# Varying a minibinder against a DUF7662 protein

The surface this binder covers is a patch of short helical stretches and loops, where a tyrosine, an alanine and a tryptophan offer nonpolar contacts, and lysine and glutamate supply charge. It belongs to a DUF7662 domain-containing protein from Bacillaceae.

The target sequence: MYNGKYYNLHEYLAKKKNEVSRLTLTLSEMEEIVGFKLPQSAYVYPAWWANENKGSHTHARSWLLAGWKTAEVKPGNQVTFFYYGN

The starting minibinder, 92 residues long: NNSDLPANSPERRRAIRSLRRQIRSVRREMPLLKRKRKALEAAAKSQAAGGHRYKGMTLAQVRRELDQTIEFEEEDRGVLKVMQRQLRRLLQ

In silico complex, binder last:
């Protein structure tokens, strides 16, 4: 279970798997979902969106534990999530 | 995944150069954030003990800036490790 800073994104994606298996969100749409501004690293570095659940890269748990992975990251623009299951 | 690129391809070379640039960028930022964190830690300690405002900020504002700076340091460490791992895969 995910209960960190990005909980609203986790819950959003956990529900979305019942509707779609692919989802593209702009970073502005991400901010509306989470309720706060994303850090500069999310805008600048594709690595912020990496599907790695290690060390201090804990925000990735929000989508990984919901059964989703990022795929097409366009920094400063949008991210695509694919559902792959838990 | 960049590690799927053909060896010695132009695409693989571009990915390596991009990662090296990004790693250098994060490495330049990290000591700046460390200095900012240390300054804010000292300011919070001083203001909590009755000292003058740091840059006109209230104690609450200083503490919020400190928390944000700590978060940015953690995020930079995280993306640095990811970029280094990605670079290693491209160089193998």
């Amino acid at each position: 279970m995910y209960n960190g800073k990005y909980y609203n994104l986790h819950e959003y994606l956990a529900k979305k798997k019942n509707e779609v298996s692919r989802l593209t969100l702009t970073l502005s749409e991400m901010e509306e979902i989470v309720g706060f501004k994303l850090p500069q690293s999310a805008y600048v570095y594709p690595a912020w969106w990496a599907n790695e659940n290690k060390g201090s890269h804990t925000h990735a748990r929000s989508w990984l534990l919901a059964g989703w992975k990022t795929a097409e990251v366009k920094p400063g623009n949008q991210v695509t999530f694919f559902y792959y299951g838990n | 995944n960049n590690s799927d690129l053909p060896a010695n391809s132009p695409e693989r070379r571009r990915a390596i150069r991009s990662l090296r640039r990004q790693i250098r960028s994060v490495r330049r930022e990290m000591p700046l954030l460390k200095r900012k964190r240390k300054a804010l830690e000292a300011a919070a300690k001083s203001q909590a003990a009755g000292g003058h405002r740091y840059k006109g900020m209230t104690l609450a504002q200083v503490r919020r800036e400190l928390d944000q700076t700590i978060e940015f340091e953690e995020e930079d460490r995280g993306v640095l490790k990811v970029m280094q791992r990605q670079l290693r895969r491209l160089l193998q």

Binder helix 1 meets target Y45, while helix 2 runs across the patch from target K5 to E52. All structures and binding outcomes here are computed predictions, not assay results. Each variant mutates the binder and is compared with the parent sequence, meaning the best design so far.

1. What does V82Y do on helix 2? It is predicted to be severely damaging. The valine rests against target A47 and H57, and with tyrosine there is no reliably modelled complex. The ring may be too large for that space.

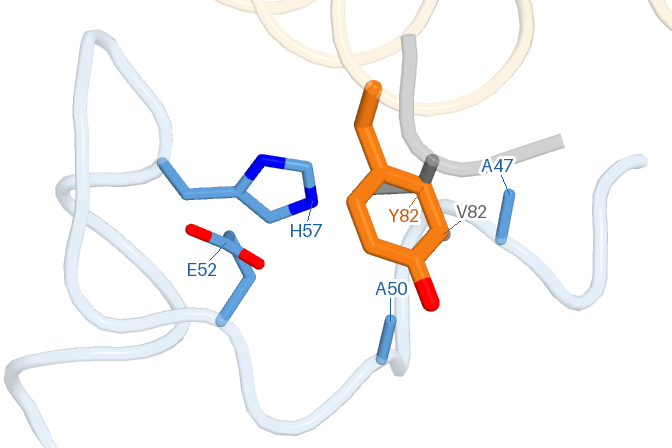
V82Y beside target A47, A50, E52 and H57, with the old side chain gray, the new one orange and target residues blue. Each close-up shows one of several predicted models, with close polar atoms joined by dashes; the text goes by what most predictions agree on, which may be fewer bonds.

2. How does S25W fare on helix 1? This mutation is predicted to be damaging. Serine hydrogen-bonds to target Y45, a bond that bulky tryptophan probably cannot reproduce, and the binder's placement becomes uncertain.

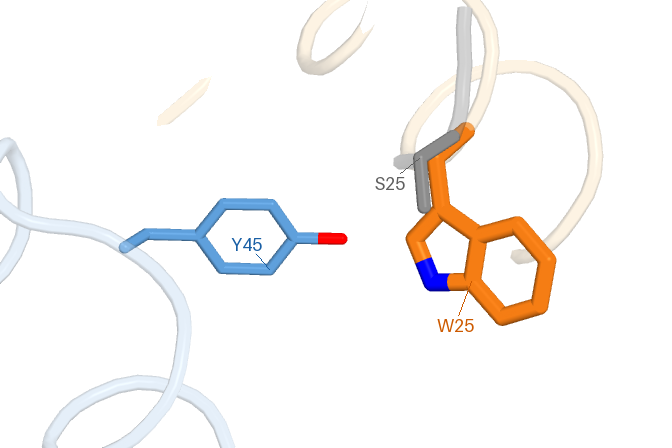
S25W laid onto the parent's pose, with target Y45.

3. What about V82D+M83G+R89K? Together they are predicted to be damaging, leaving no dependable pose. In the parent's helix 2, V82 touches target A47 and H57, M83 covers Y45 and A47, and R89 pairs with E52. Losing nonpolar contact is a plausible cause, though no mutation is isolated.

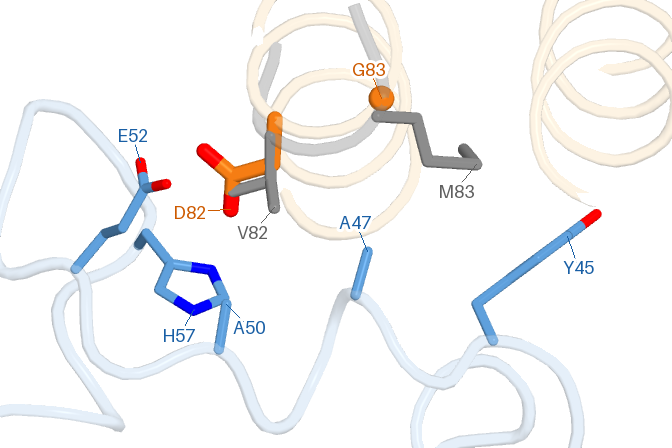
V82D and M83G laid onto the parent's pose, with target Y45, A47, A50, E52 and H57.

4. Does E74H matter on helix 2? It is predicted to be damaging. The glutamate only grazes target S56, so its contacts do not explain why the variant has no clear placement.

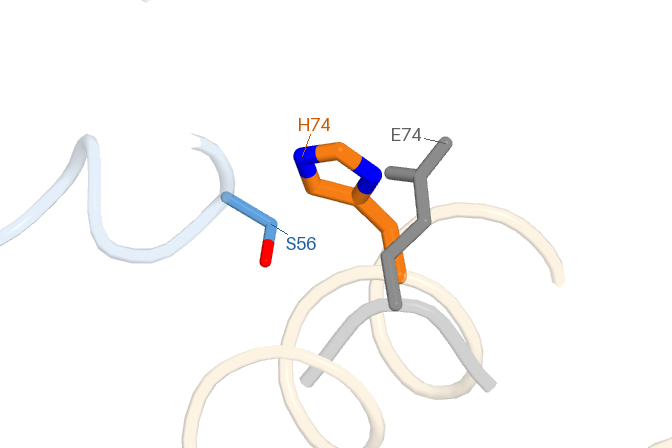
E74H with target S56.

5. What comes of Y54H+E71G+V82Y? The set is predicted to be damaging, and its pose is uncertain. Binder Y54 lies in a loop without lasting target contact, while E71 on helix 2 forms a salt bridge with target K5. V82Y hurts alone and may contribute here.

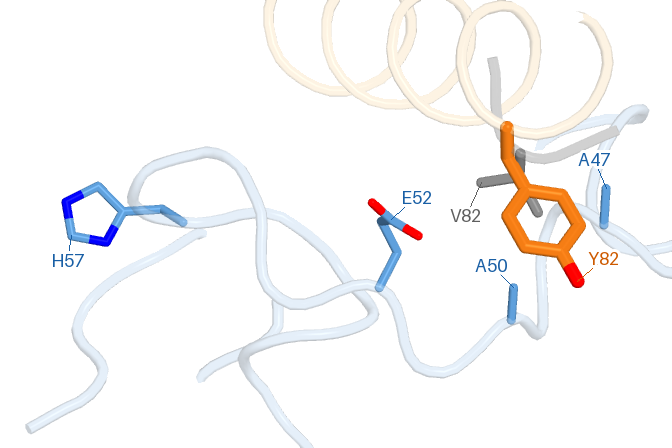
V82Y with target A47, A50, E52 and H57.

6. And V82A? It too is predicted to be damaging, with no convincing pose. Alanine probably fills too little of the space by target A47 and H57. Taken with tyrosine, this suggests a site sized for valine.

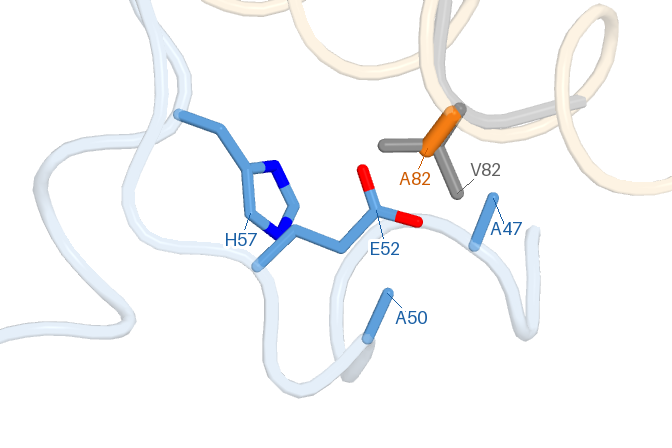
V82A laid onto the parent's pose, with target A47, A50, E52 and H57.

7. What happens with E71N? It is predicted to be strongly advantageous, and the variant becomes the parent sequence. Neutral asparagine still touches target K5 but gives up the salt bridge, while binder E75 shifts from target P39 to Y6. The gain may come from this local rearrangement, a reminder that a salt bridge is not automatically the best option.

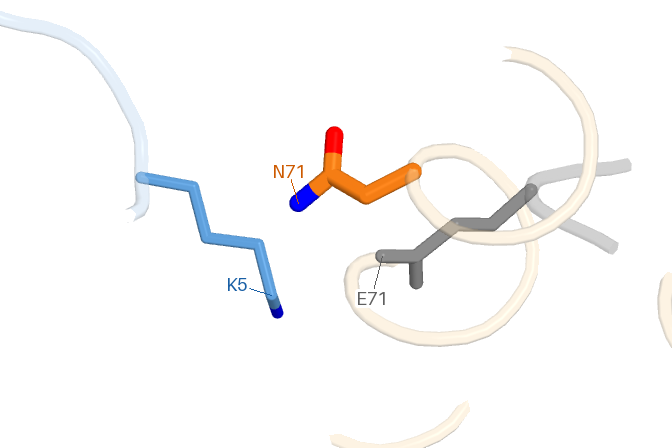
E71N with target K5.

8. How does helix 2 take G78T? The change is predicted to be damaging. Glycine brushes target S56 and H57, whereas threonine brushes E52 and T58, and binder V82 loses contact with target H57. The added side chain may nudge the helix away from this loop.

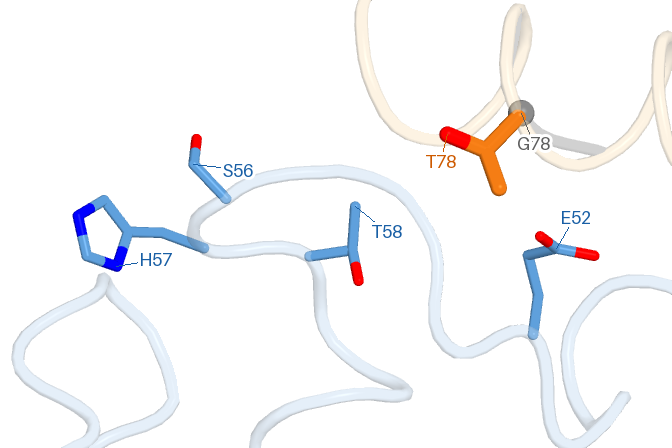
G78T with target E52, S56, H57 and T58.

9. Where does N71R+F72Y+V82F lead? It is predicted to be highly damaging. The original residues meet target K5, P39 and the patch around A47, respectively, while the variant cannot be placed reliably. Arginine might repel K5 and phenylalanine might crowd the valine site, but these effects cannot be separated.

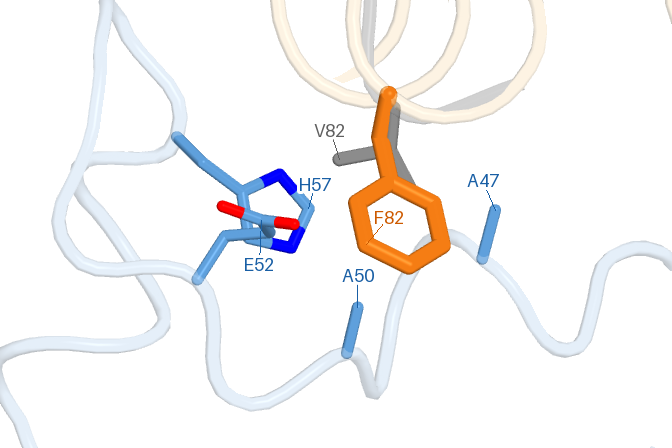
V82F laid onto the parent's pose, with target A47, A50, E52 and H57.

10. What is the effect of E74K? In this parent, the charge reversal is predicted to be severely damaging, and the pose becomes doubtful. The glutamate's faint contacts with target S56 and T58 offer little explanation.

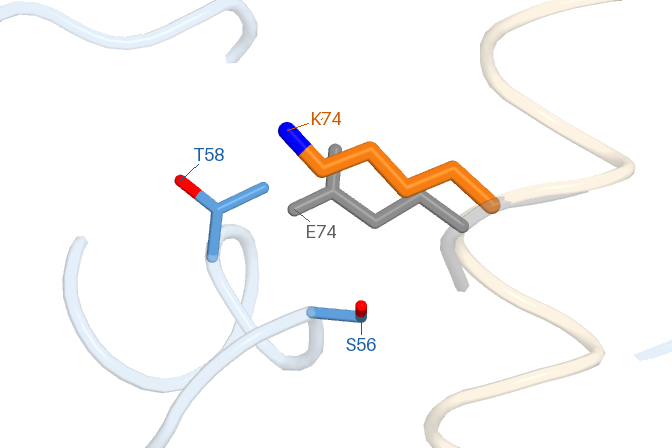
E74K with target S56 and T58.

11. How does M83F compare? It is predicted to be very damaging. Methionine lies against target Y45 and A47, but phenylalanine meets K5 and F36 in a different binding pose. A rigid ring may not fit where the flexible chain does.

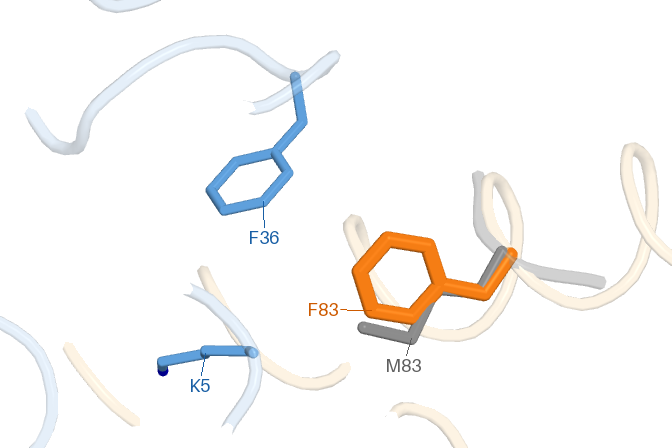
M83F with target K5 and F36, the old binder laid onto the new pose.

12. What does E75R bring to helix 2? It is predicted to be strongly damaging, with no trustworthy pose. Glutamate hydrogen-bonds to target Y6 and W48 and touches H59. Arginine, longer and positively charged, is probably hard to accommodate there.

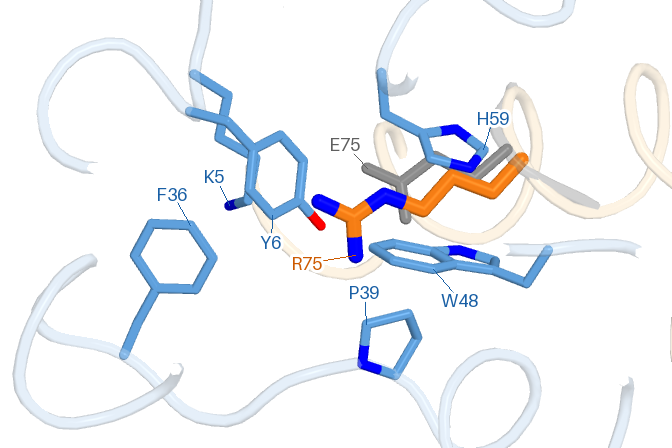
E75R laid onto the parent's pose, with target K5, Y6, F36, P39, W48 and H59.

13. Is E75A any different? It is also predicted to be severely damaging, and the placement is again uncertain. Alanine cannot make glutamate's side-chain hydrogen bonds to target Y6 and W48, and in this variant nothing appears to compensate.

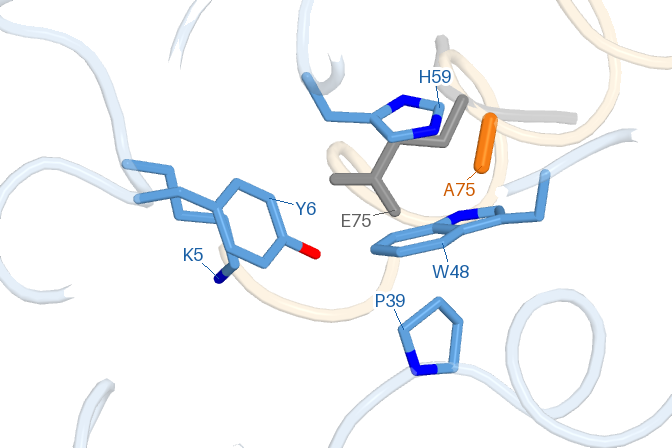
E75A laid onto the parent's pose, with target K5, Y6, P39, W48 and H59.

14. What follows from R85Y, further along helix 2? The swap is predicted to be highly damaging. Arginine's salt bridge with target E52 gives way to tyrosine lying against E52 and K54. Binder N71 also loses target K5, and binder E75 moves from Y6 to P39, suggesting that the charge pair helps position the whole helix.

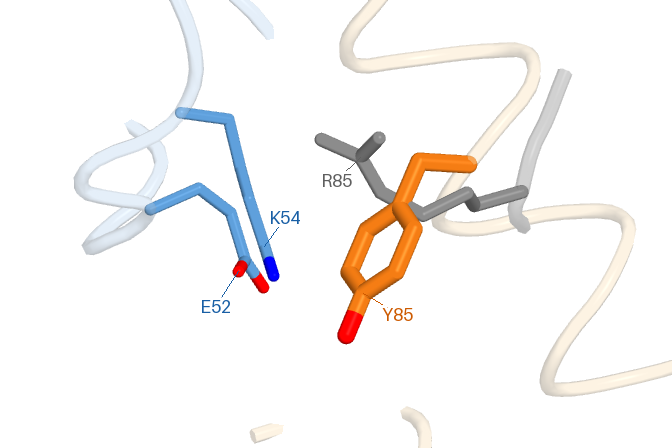
R85Y with target E52 and K54.

15. How does E75G turn out? It is predicted to be advantageous and joins E71N in the parent sequence. Glutamate's contacts with target Y6, W48 and H59 are replaced by a backbone hydrogen bond to S41. Binder N71 now hydrogen-bonds to target K5, E74 forms a salt bridge with that lysine, and F72 reaches target Q40. Glycine may let the helix settle closer, outweighing the loss of binder D76's bond to S41 and V82's contact with target A50.

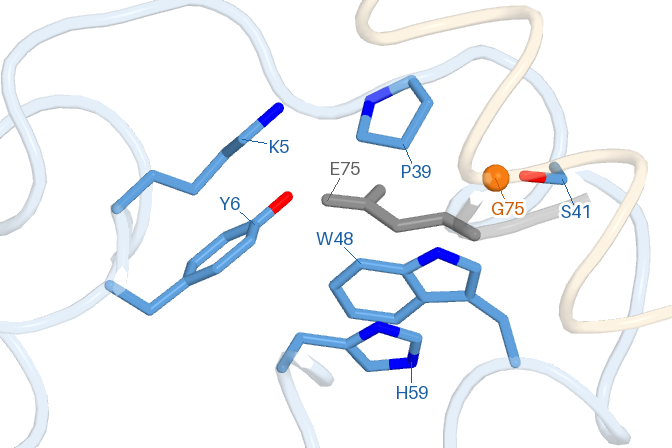
E75G with target K5, Y6, P39, S41, W48 and H59.

16. What of F72D+E74K+G75A? The combination is predicted to be advantageous, and all three mutations are carried forward. Where phenylalanine leaned on target P39 and Q40, aspartate hydrogen-bonds to the Q40 backbone. Binder A75 takes up contact with P39, D76 regains target S41, and K74 makes no steady contact, ending the salt bridge to K5. Both K74 and A75 were damaging alone in an earlier parent, so their effects seem to depend on their neighbours, and no single mutation can take the credit.

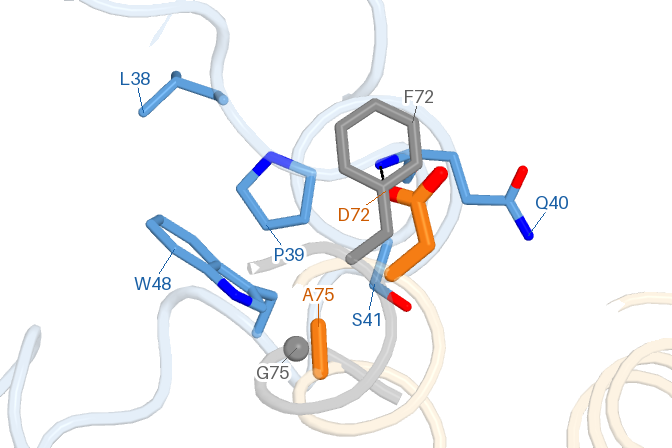
F72D and G75A with target L38, P39, Q40, S41 and W48.

17. What does V26I+E29G+V79I do? It is predicted to be very damaging. On helix 1, I26 keeps valine's contacts with target Y45, but G29 loses glutamate's hydrogen bond and packing there. On helix 2, I79 keeps target A47 and W48 but loses S41 and Y45, and V82 slips off A47. A looser hold on Y45 may be responsible, though the mutations are not tested separately.

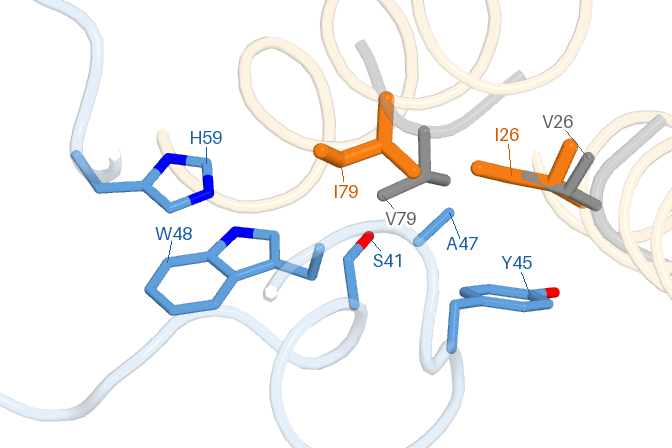
V79I and V26I with target S41, Y45, A47, W48 and H59.

The best design overall is variant 16, which carries E71N+F72D+E74K+E75A relative to the start and is predicted to be far better than it.

Its sequence: NNSDLPANSPERRRAIRSLRRQIRSVRREMPLLKRKRKALEAAAKSQAAGGHRYKGMTLAQVRRELDQTINDEKADRGVLKVMQRQLRRLLQ

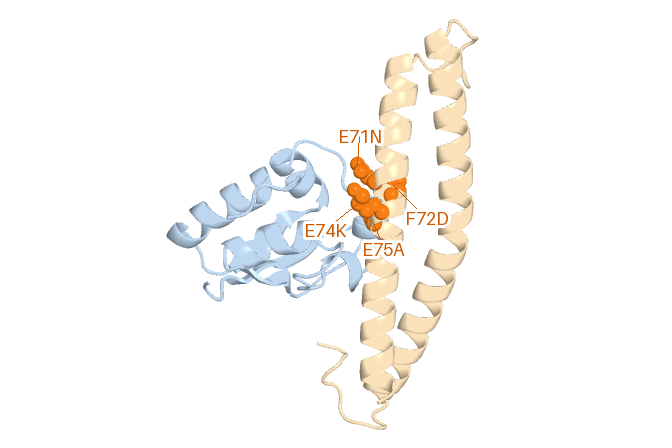
The final complex, with the target pale blue, the binder pale orange and side chains that differ from the start as orange spheres.

For this target, the predictions favor a nonpolar core of binder V79, V82 and M83 over target Y45, A47, W48 and H57, with valine at 82 and flexible methionine at 83. Binder Q22, S25, V26 and E29 surround target Y45, with the serine and glutamate offering hydrogen bonds. Polar contacts flank the core: binder N71 with target K5, D72 with the Q40 backbone, D76 with S41, and positively charged R85 with E52.

They also favor glycine at binder position 78 and a small residue at 75, chosen together with its neighbours at 72 and 74. They argue against aromatic rings at 25, 82, 83 and 85, against trimming V82 to alanine, and against arginine at 75.